Target, a TonB C-terminal domain-containing protein from Acidobacteriota: MRSGVLYLAFILALSFHLAHAQNTTVSSSSERKVSSRVAPVYPELARKMHIHGVVKVEATVRPNGSVKSSRVLGGSPVLVEAAQDAVSKWKFEQAQSETTEIVQVGFEGSQ

Starting nanobody (VHH): QVQLQESGGGLVQAGGSLRLSCAASGNSDSYRYIGWYRQAPGKEREFVAAIQYNGNTFYADSVKGRFTISRDNAKNTVYLQMNSLKPEDTAVYYCASLRNAYWGQGTQVTVSS

Predicted starting complex, target first:
């Protein structure tokens, strides 16, 4: 006998909750976890020149977690292509939409 | 077999310009990421500029705004346009394949004051 009113209130609450959750989930571009990492190949030129350091890469990641593209935000030019090649093979956790993720790739010598 | 051939070096007065060329022959994979390095007497070889196959460029801070790297993929050639040259730009300039560490023979650039 009160099912009609409770049904309408429940539907409104569900709709509000669902819309709120979708908006907050879709807009997040941080903290998307890396589910699989591939180590970079240390460039021969960098090894010979004793160049070490970190390359900061901005990856565009598809909803399925694969890397669509990347650009370098910083790091030694001799290391950047090796870093991008490695990140291109990474996998991220799935998400509802394409995201932008900033990652760091380290080159510490024999690693 | 891969070869990198530099050209365009010479003597120039301070404030002048030179254009260096790096022609790649043989395996095209070595052409995909090309850089310029330079070595002055008594100094270590240092990075100048680099260009990826897709046209993305990188510059040492000391040359930004004065040097421009570009590529003509139809000719497998990379160019370094050097403007506003200073005596401290005097060096042997080397073209290199950054993917596999192949080097050209070098071309001398001398900037007189």

The site lay on two helical stretches of the target, E44 to M49 and P77 to D85. Residues are numbered sequentially along each chain, without an antibody numbering scheme. All structures and binding outcomes here were computed, and none came from an experiment.

In the starting model, binder Y33 (CDR1) rested against target P77 and E81 and hydrogen-bonded to the P77 backbone. In CDR2, Q52 hydrogen-bonded to target Q84, and F58 lay against V80. In CDR3, R99 formed a salt bridge with target E81, and A101 touched E44 and L45. Framework residues Y37, F47 and W103 met target M49, P77 and L45, respectively. Each step edited the parent sequence, meaning the best design so far.

When F58V and A101Y were put into the binder, predicted affinity fell sharply. No reliable complex emerged to replace the old contacts with target V80, E44 and L45. Valine may have been too short or tyrosine too bulky, but the edits were not separated.

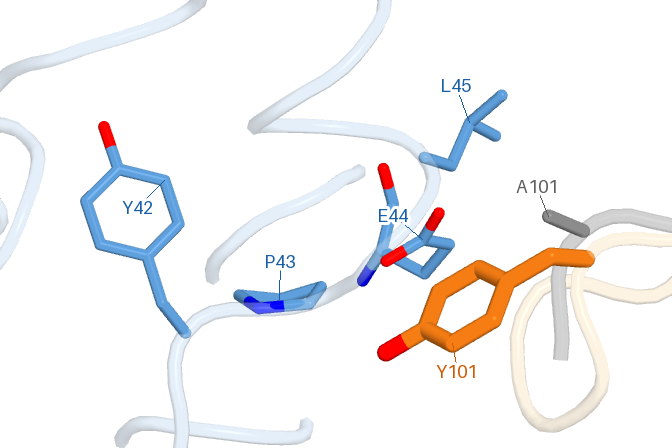
A101Y near target P43, E44 and L45, with the old side chain gray, the new one orange and target residues blue. Each close-up shows one of several predicted models, with close polar atoms joined by dashes; some don't hold up in repeat predictions, and the text doesn't count them.

F58M was a predicted loss for binding. The methionine kept the contact with target V80 and also reached P77, while binder A101 lost touch with E44. Hydrophobic contact at position 58 was therefore preserved, and the contacts did not clearly explain the decline.

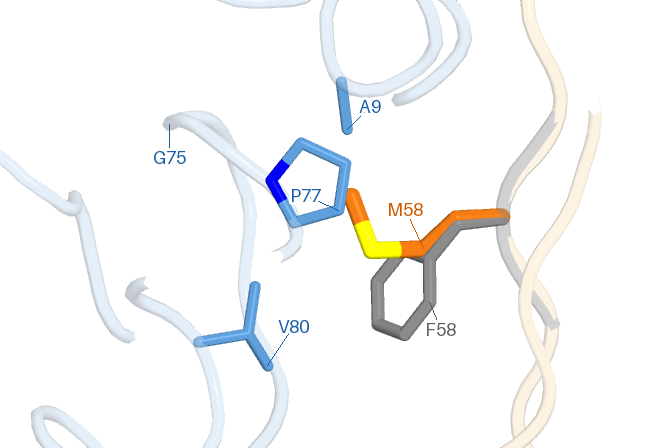
F58M near target G75, P77 and V80.

For the L98Y and R99Y variant, computed affinity dropped far below that of the parent sequence. Binder L98 had only grazed target L45 and V78, whereas R99 had paired with E81. The variant could not be placed reliably, perhaps because tyrosine lacks the charge for that pairing.

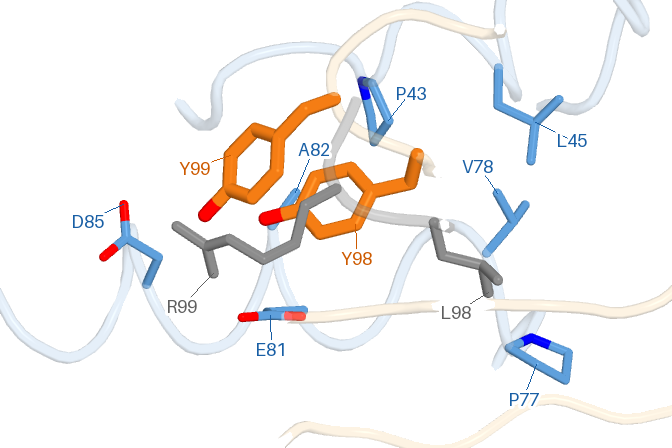
L98Y and R99Y near target L45, V78, E81 and D85.

Y33N was predicted to come out far behind the parent sequence. Its binding mode was unresolved. Asparagine can form hydrogen bonds, but it was probably too short to reach the target P77 backbone and had no ring to cover P77 and E81.

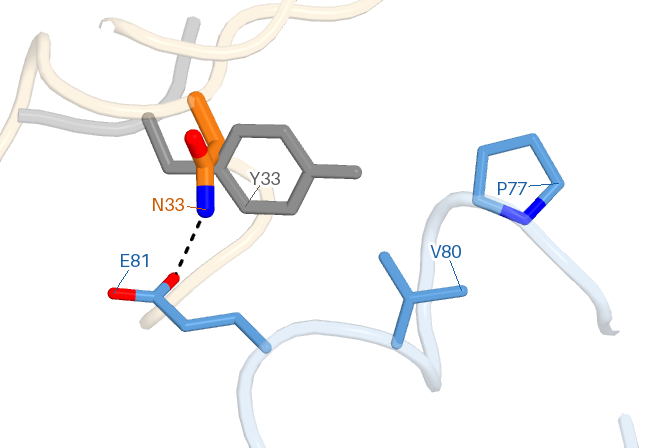
Y33N near target P77, V80 and E81.

With R99G in the binder, predicted affinity fell steeply. Glycine removed the side chain that had paired with target E81, and no dependable complex was obtained. This single edit suggested that the arginine was an anchor, although glycine may also have loosened the loop.

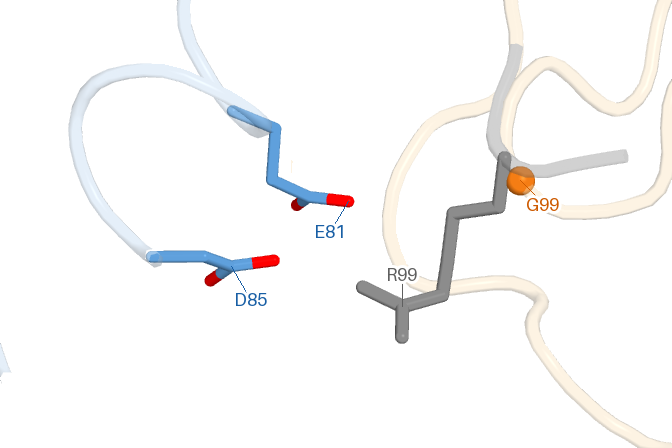
R99G near target E81 and D85.

Q52A was a large predicted loss for binding. Alanine could not supply the hydrogen bond to target Q84, and the model settled on no clear arrangement. A long, polar side chain appeared to matter here.

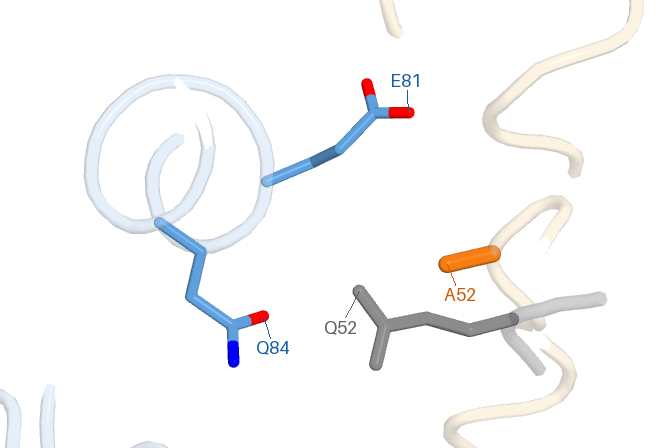
Q52A near target E81 and Q84.

For the N100S and A101D variant, computed affinity rose above that of the parent sequence. Binder position 100 had no stable target contact before or after. At 101, the alanine's contacts with target E44 and L45 gave way to a salt bridge between aspartate and K48, a plausible though unisolated source of the gain.

Both edits were carried forward. In this model, binder R99 also paired with target D85, Q52 touched and hydrogen-bonded to E81, and F58 reached P77.

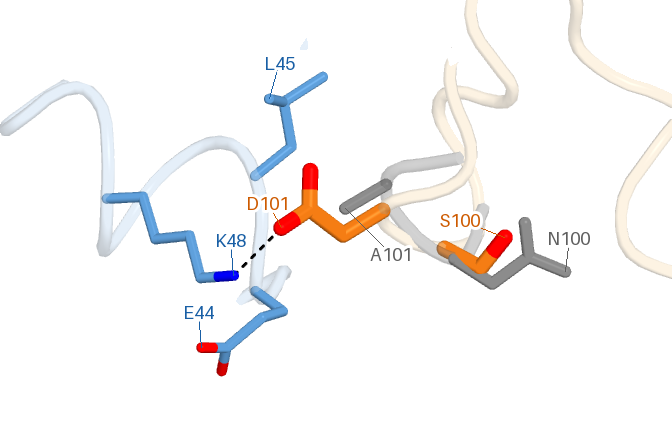
N100S and A101D near target E44, L45 and K48.

F58Q with D101G was expected to finish far behind the parent sequence. Glutamine still lay against target P77 and V80, but glycine gave up the K48 salt bridge and only brushed L45. Binder Q52 lost its contacts with target E81, while R99 settled against that residue.

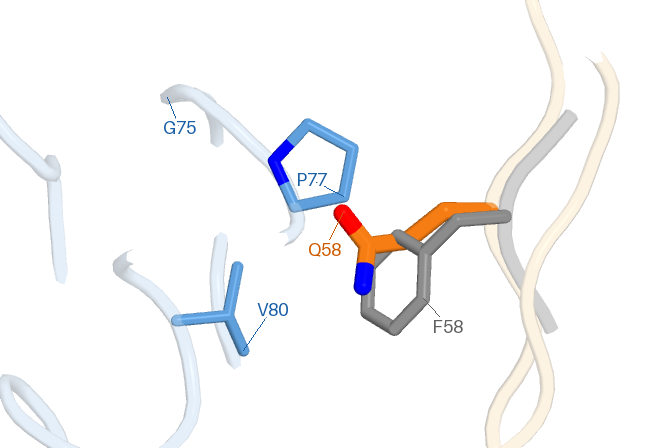
F58Q near target G75, P77 and V80.

When F58Q was introduced alone, predicted affinity again fell sharply. The glutamine touched target V80 but no longer P77, binder Q52 again let go of E81, and R99 lost its salt bridge to D85. In this background, the phenyl ring may have helped seat the other contacts.

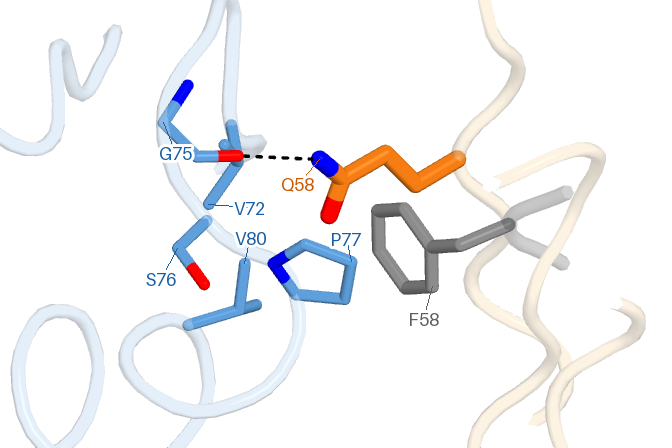
F58Q near target S76, P77 and V80.

R99M with S100E was a large predicted loss for binding. Methionine could not replace the arginine's salt bridges to target E81 and D85, and glutamate added negative charge at a position with no lasting contact. Either could have contributed, and no reliable complex was available to tell.

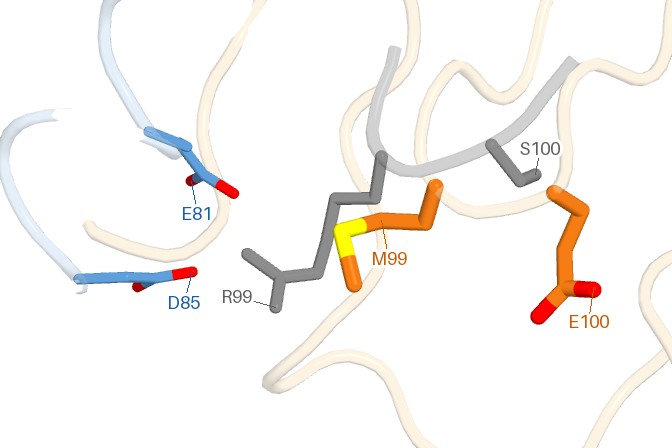
R99M and S100E near target E81 and D85.

For the L98W and R99I variant, computed affinity dropped far below that of the parent sequence. The binder's placement was uncertain. Tryptophan replaced a leucine that had only skimmed target L45, but its effect could not be separated from the loss of the arginine's pairing with E81 and D85.

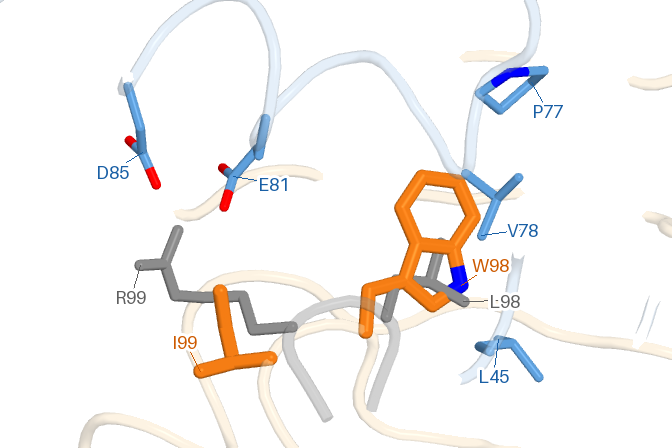
L98W and R99I near target L45, V78, E81 and D85.

Y33R with D101F was predicted to rank far behind the parent sequence. Together the edits removed the ring that had covered target P77 and E81 and the charge that had paired with K48. No credible binding mode remained from which to apportion the loss.

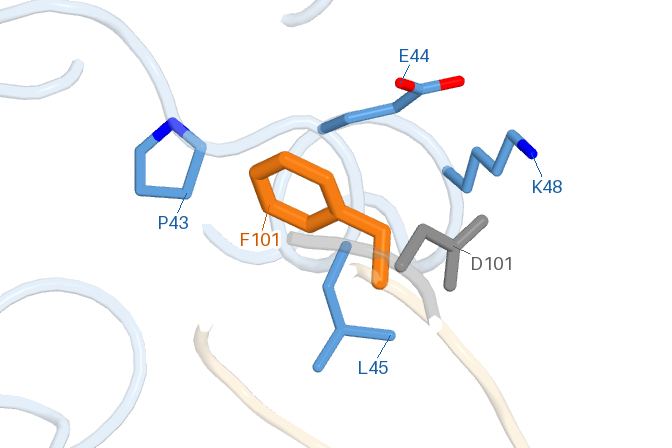
D101F near target E44, L45 and K48.

When L98F and D101G were put into the binder, predicted affinity rose. Where leucine had scarcely reached target L45, phenylalanine nestled against L45, P77 and V78, and its backbone hydrogen-bonded to that of L45. Glycine exchanged the K48 salt bridge for a hydrogen bond from its own backbone to K48.

Binder R99 gained a main-chain hydrogen bond with target E44, Y33 reached V80 and W103 reached M49, although Q52 lost its hydrogen bond to E81. The ring may have filled a hydrophobic gap while glycine let CDR3 lie closer. Neither edit was isolated, and both were carried forward.

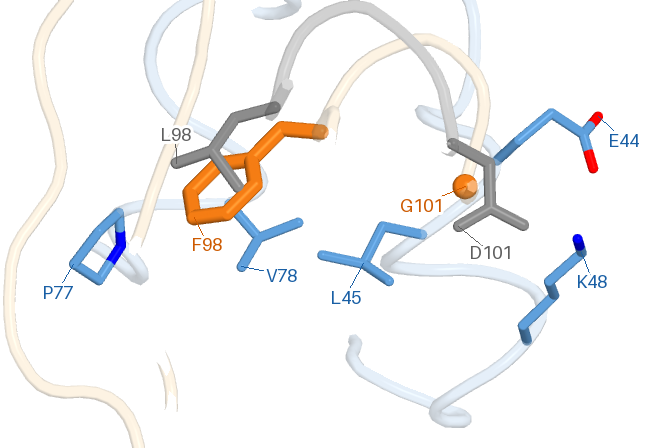
L98F and D101G near target E44, L45, K48, P77 and V78.

F58Q, applied to this parent sequence, was a predicted gain for binding. Glutamine touched target P77 and V80 as phenylalanine had, and binder F98 lost contact with P77, so the contacts did not explain the gain. The same edit had earlier been strongly unfavorable, which suggested that its effect depended on the CDR3 sequence. It was retained.

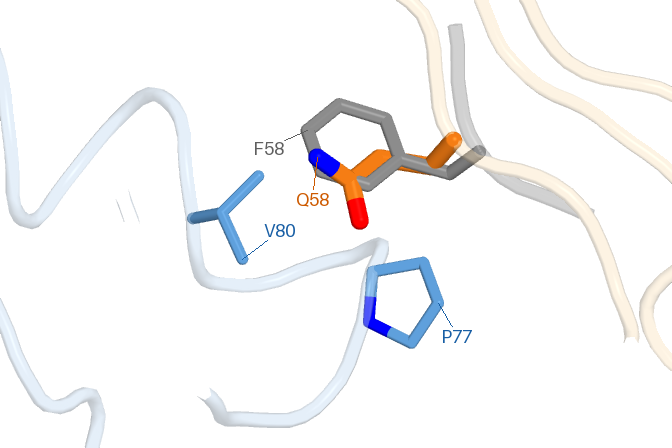
F58Q near target P77 and V80.

For the Q52R and F98K variant, computed affinity dropped far below that of the parent sequence. No trustworthy complex was found. Lysine brought a charge to where the ring had met hydrophobic target L45 and V78, and arginine may have fitted poorly where glutamine had touched E81 and bonded to Q84.

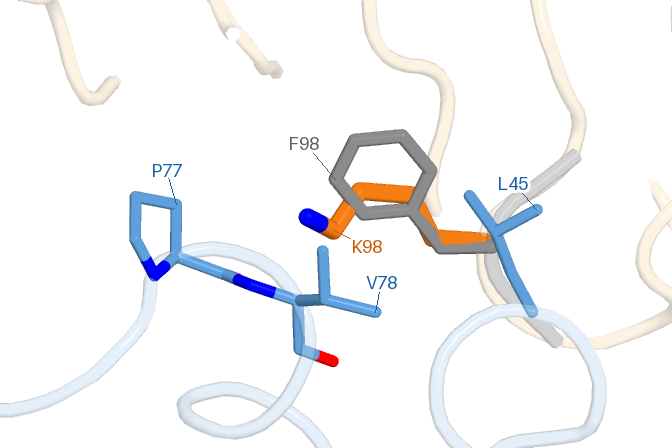
F98K near target L45, P77 and V78.

A96F with S100N was expected to come out far behind the parent sequence. In CDR3, the new phenylalanine pressed on target L45, which alanine had only grazed, and asparagine lost the serine's faint contact with E44 and K48.

The binder shifted. F98 and R99 gained packing against target P77 and E81, respectively, but F98 lost its backbone bond to L45, Y37 left M49, and Q52 left E81. Crowding by the added ring was a possible cause, though S100N could also have contributed.

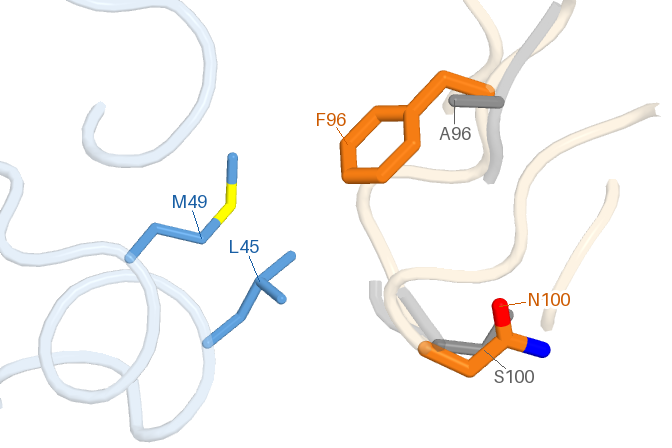
A96F and S100N near target L45 and M49.

With Q58I and G101Y in the binder, predicted affinity fell steeply. No reliable arrangement replaced the contacts with target P77, V80 and K48. As in the first step, a branched residue at 58 accompanied tyrosine at 101, so either could have been responsible.

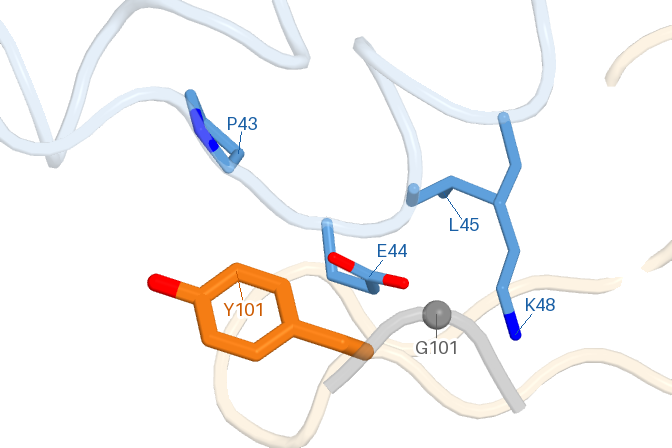
G101Y near target E44, L45 and K48.

F98L with S100N was a large predicted loss for binding. Leucine only brushed target L45 and P77, without the backbone bond to L45, and asparagine made no lasting contact. Binder R99 lay against E81 but lost its links to E44 and D85, and Q52 left E81. This fitted a role for the ring in seating CDR3, although S100N again confounded the comparison.

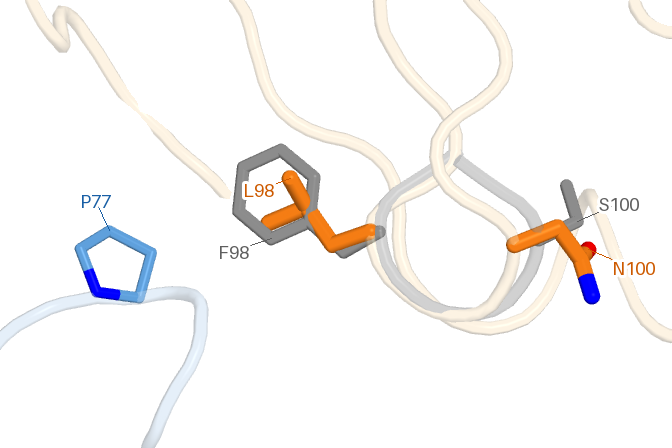
F98L and S100N near target P77.

For the Q52Y and R99H variant, computed affinity dropped far below that of the parent sequence. The complex was unresolved. Histidine, shorter than arginine and mostly uncharged, was unlikely to bridge target E81 and D85, and tyrosine may not have reproduced the glutamine's bond to Q84.

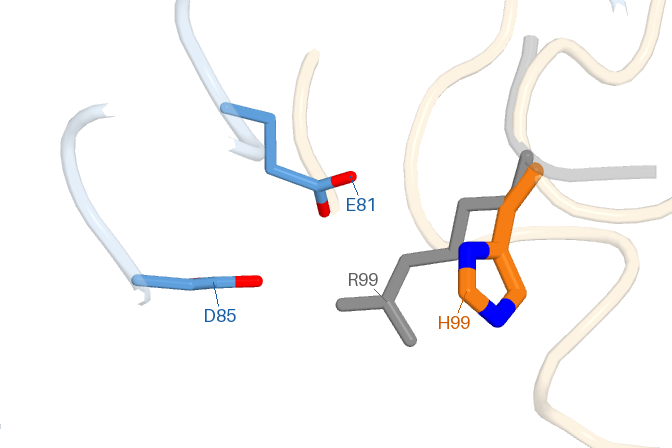
R99H near target E81 and D85.

The best design overall came from step 14 and differed from the start by F58Q, L98F, N100S and A101G. Its interface was modelled with confidence, and its predicted binding was far better than the starting nanobody's.

Final sequence: QVQLQESGGGLVQAGGSLRLSCAASGNSDSYRYIGWYRQAPGKEREFVAAIQYNGNTQYADSVKGRFTISRDNAKNTVYLQMNSLKPEDTAVYYCASFRSGYWGQGTQVTVSS

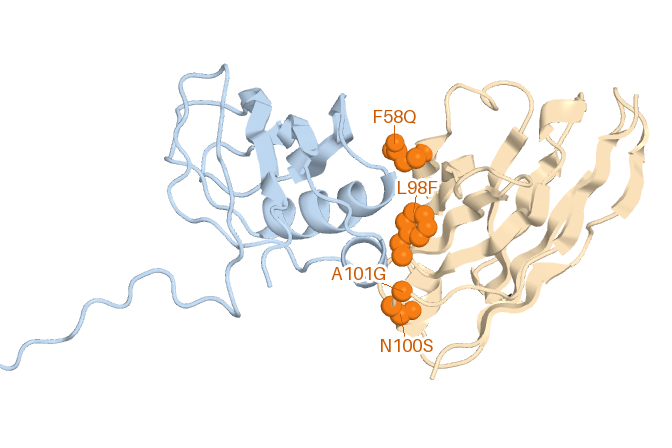
The final complex, with the target pale blue, the binder pale orange and side chains that differ from the start as orange spheres.

The predictions favored a binder that covered the target's hydrophobic L45, P77, V78 and V80 while engaging the polar residues beside them. Single edits supported tyrosine at binder position 33 against target P77, glutamine at 52 for Q84, and arginine at 99 for E81 and D85. Paired edits supported phenylalanine at 98 against L45 and V78, with serine at 100 and glycine at 101, where the CDR3 backbone bonded to E44, L45 and K48. Framework Y37, F47 and W103 covered M49, P77 and L45 but were never varied.

At binder position 58, glutamine was favored only once F98 and G101 were present, and phenylalanine was preferred before then. The predictions argued against replacing Y33, Q52 or R99. They also disfavored aromatic residues at 96 or 101 and lysine at 98, although each of those was seen only alongside another edit.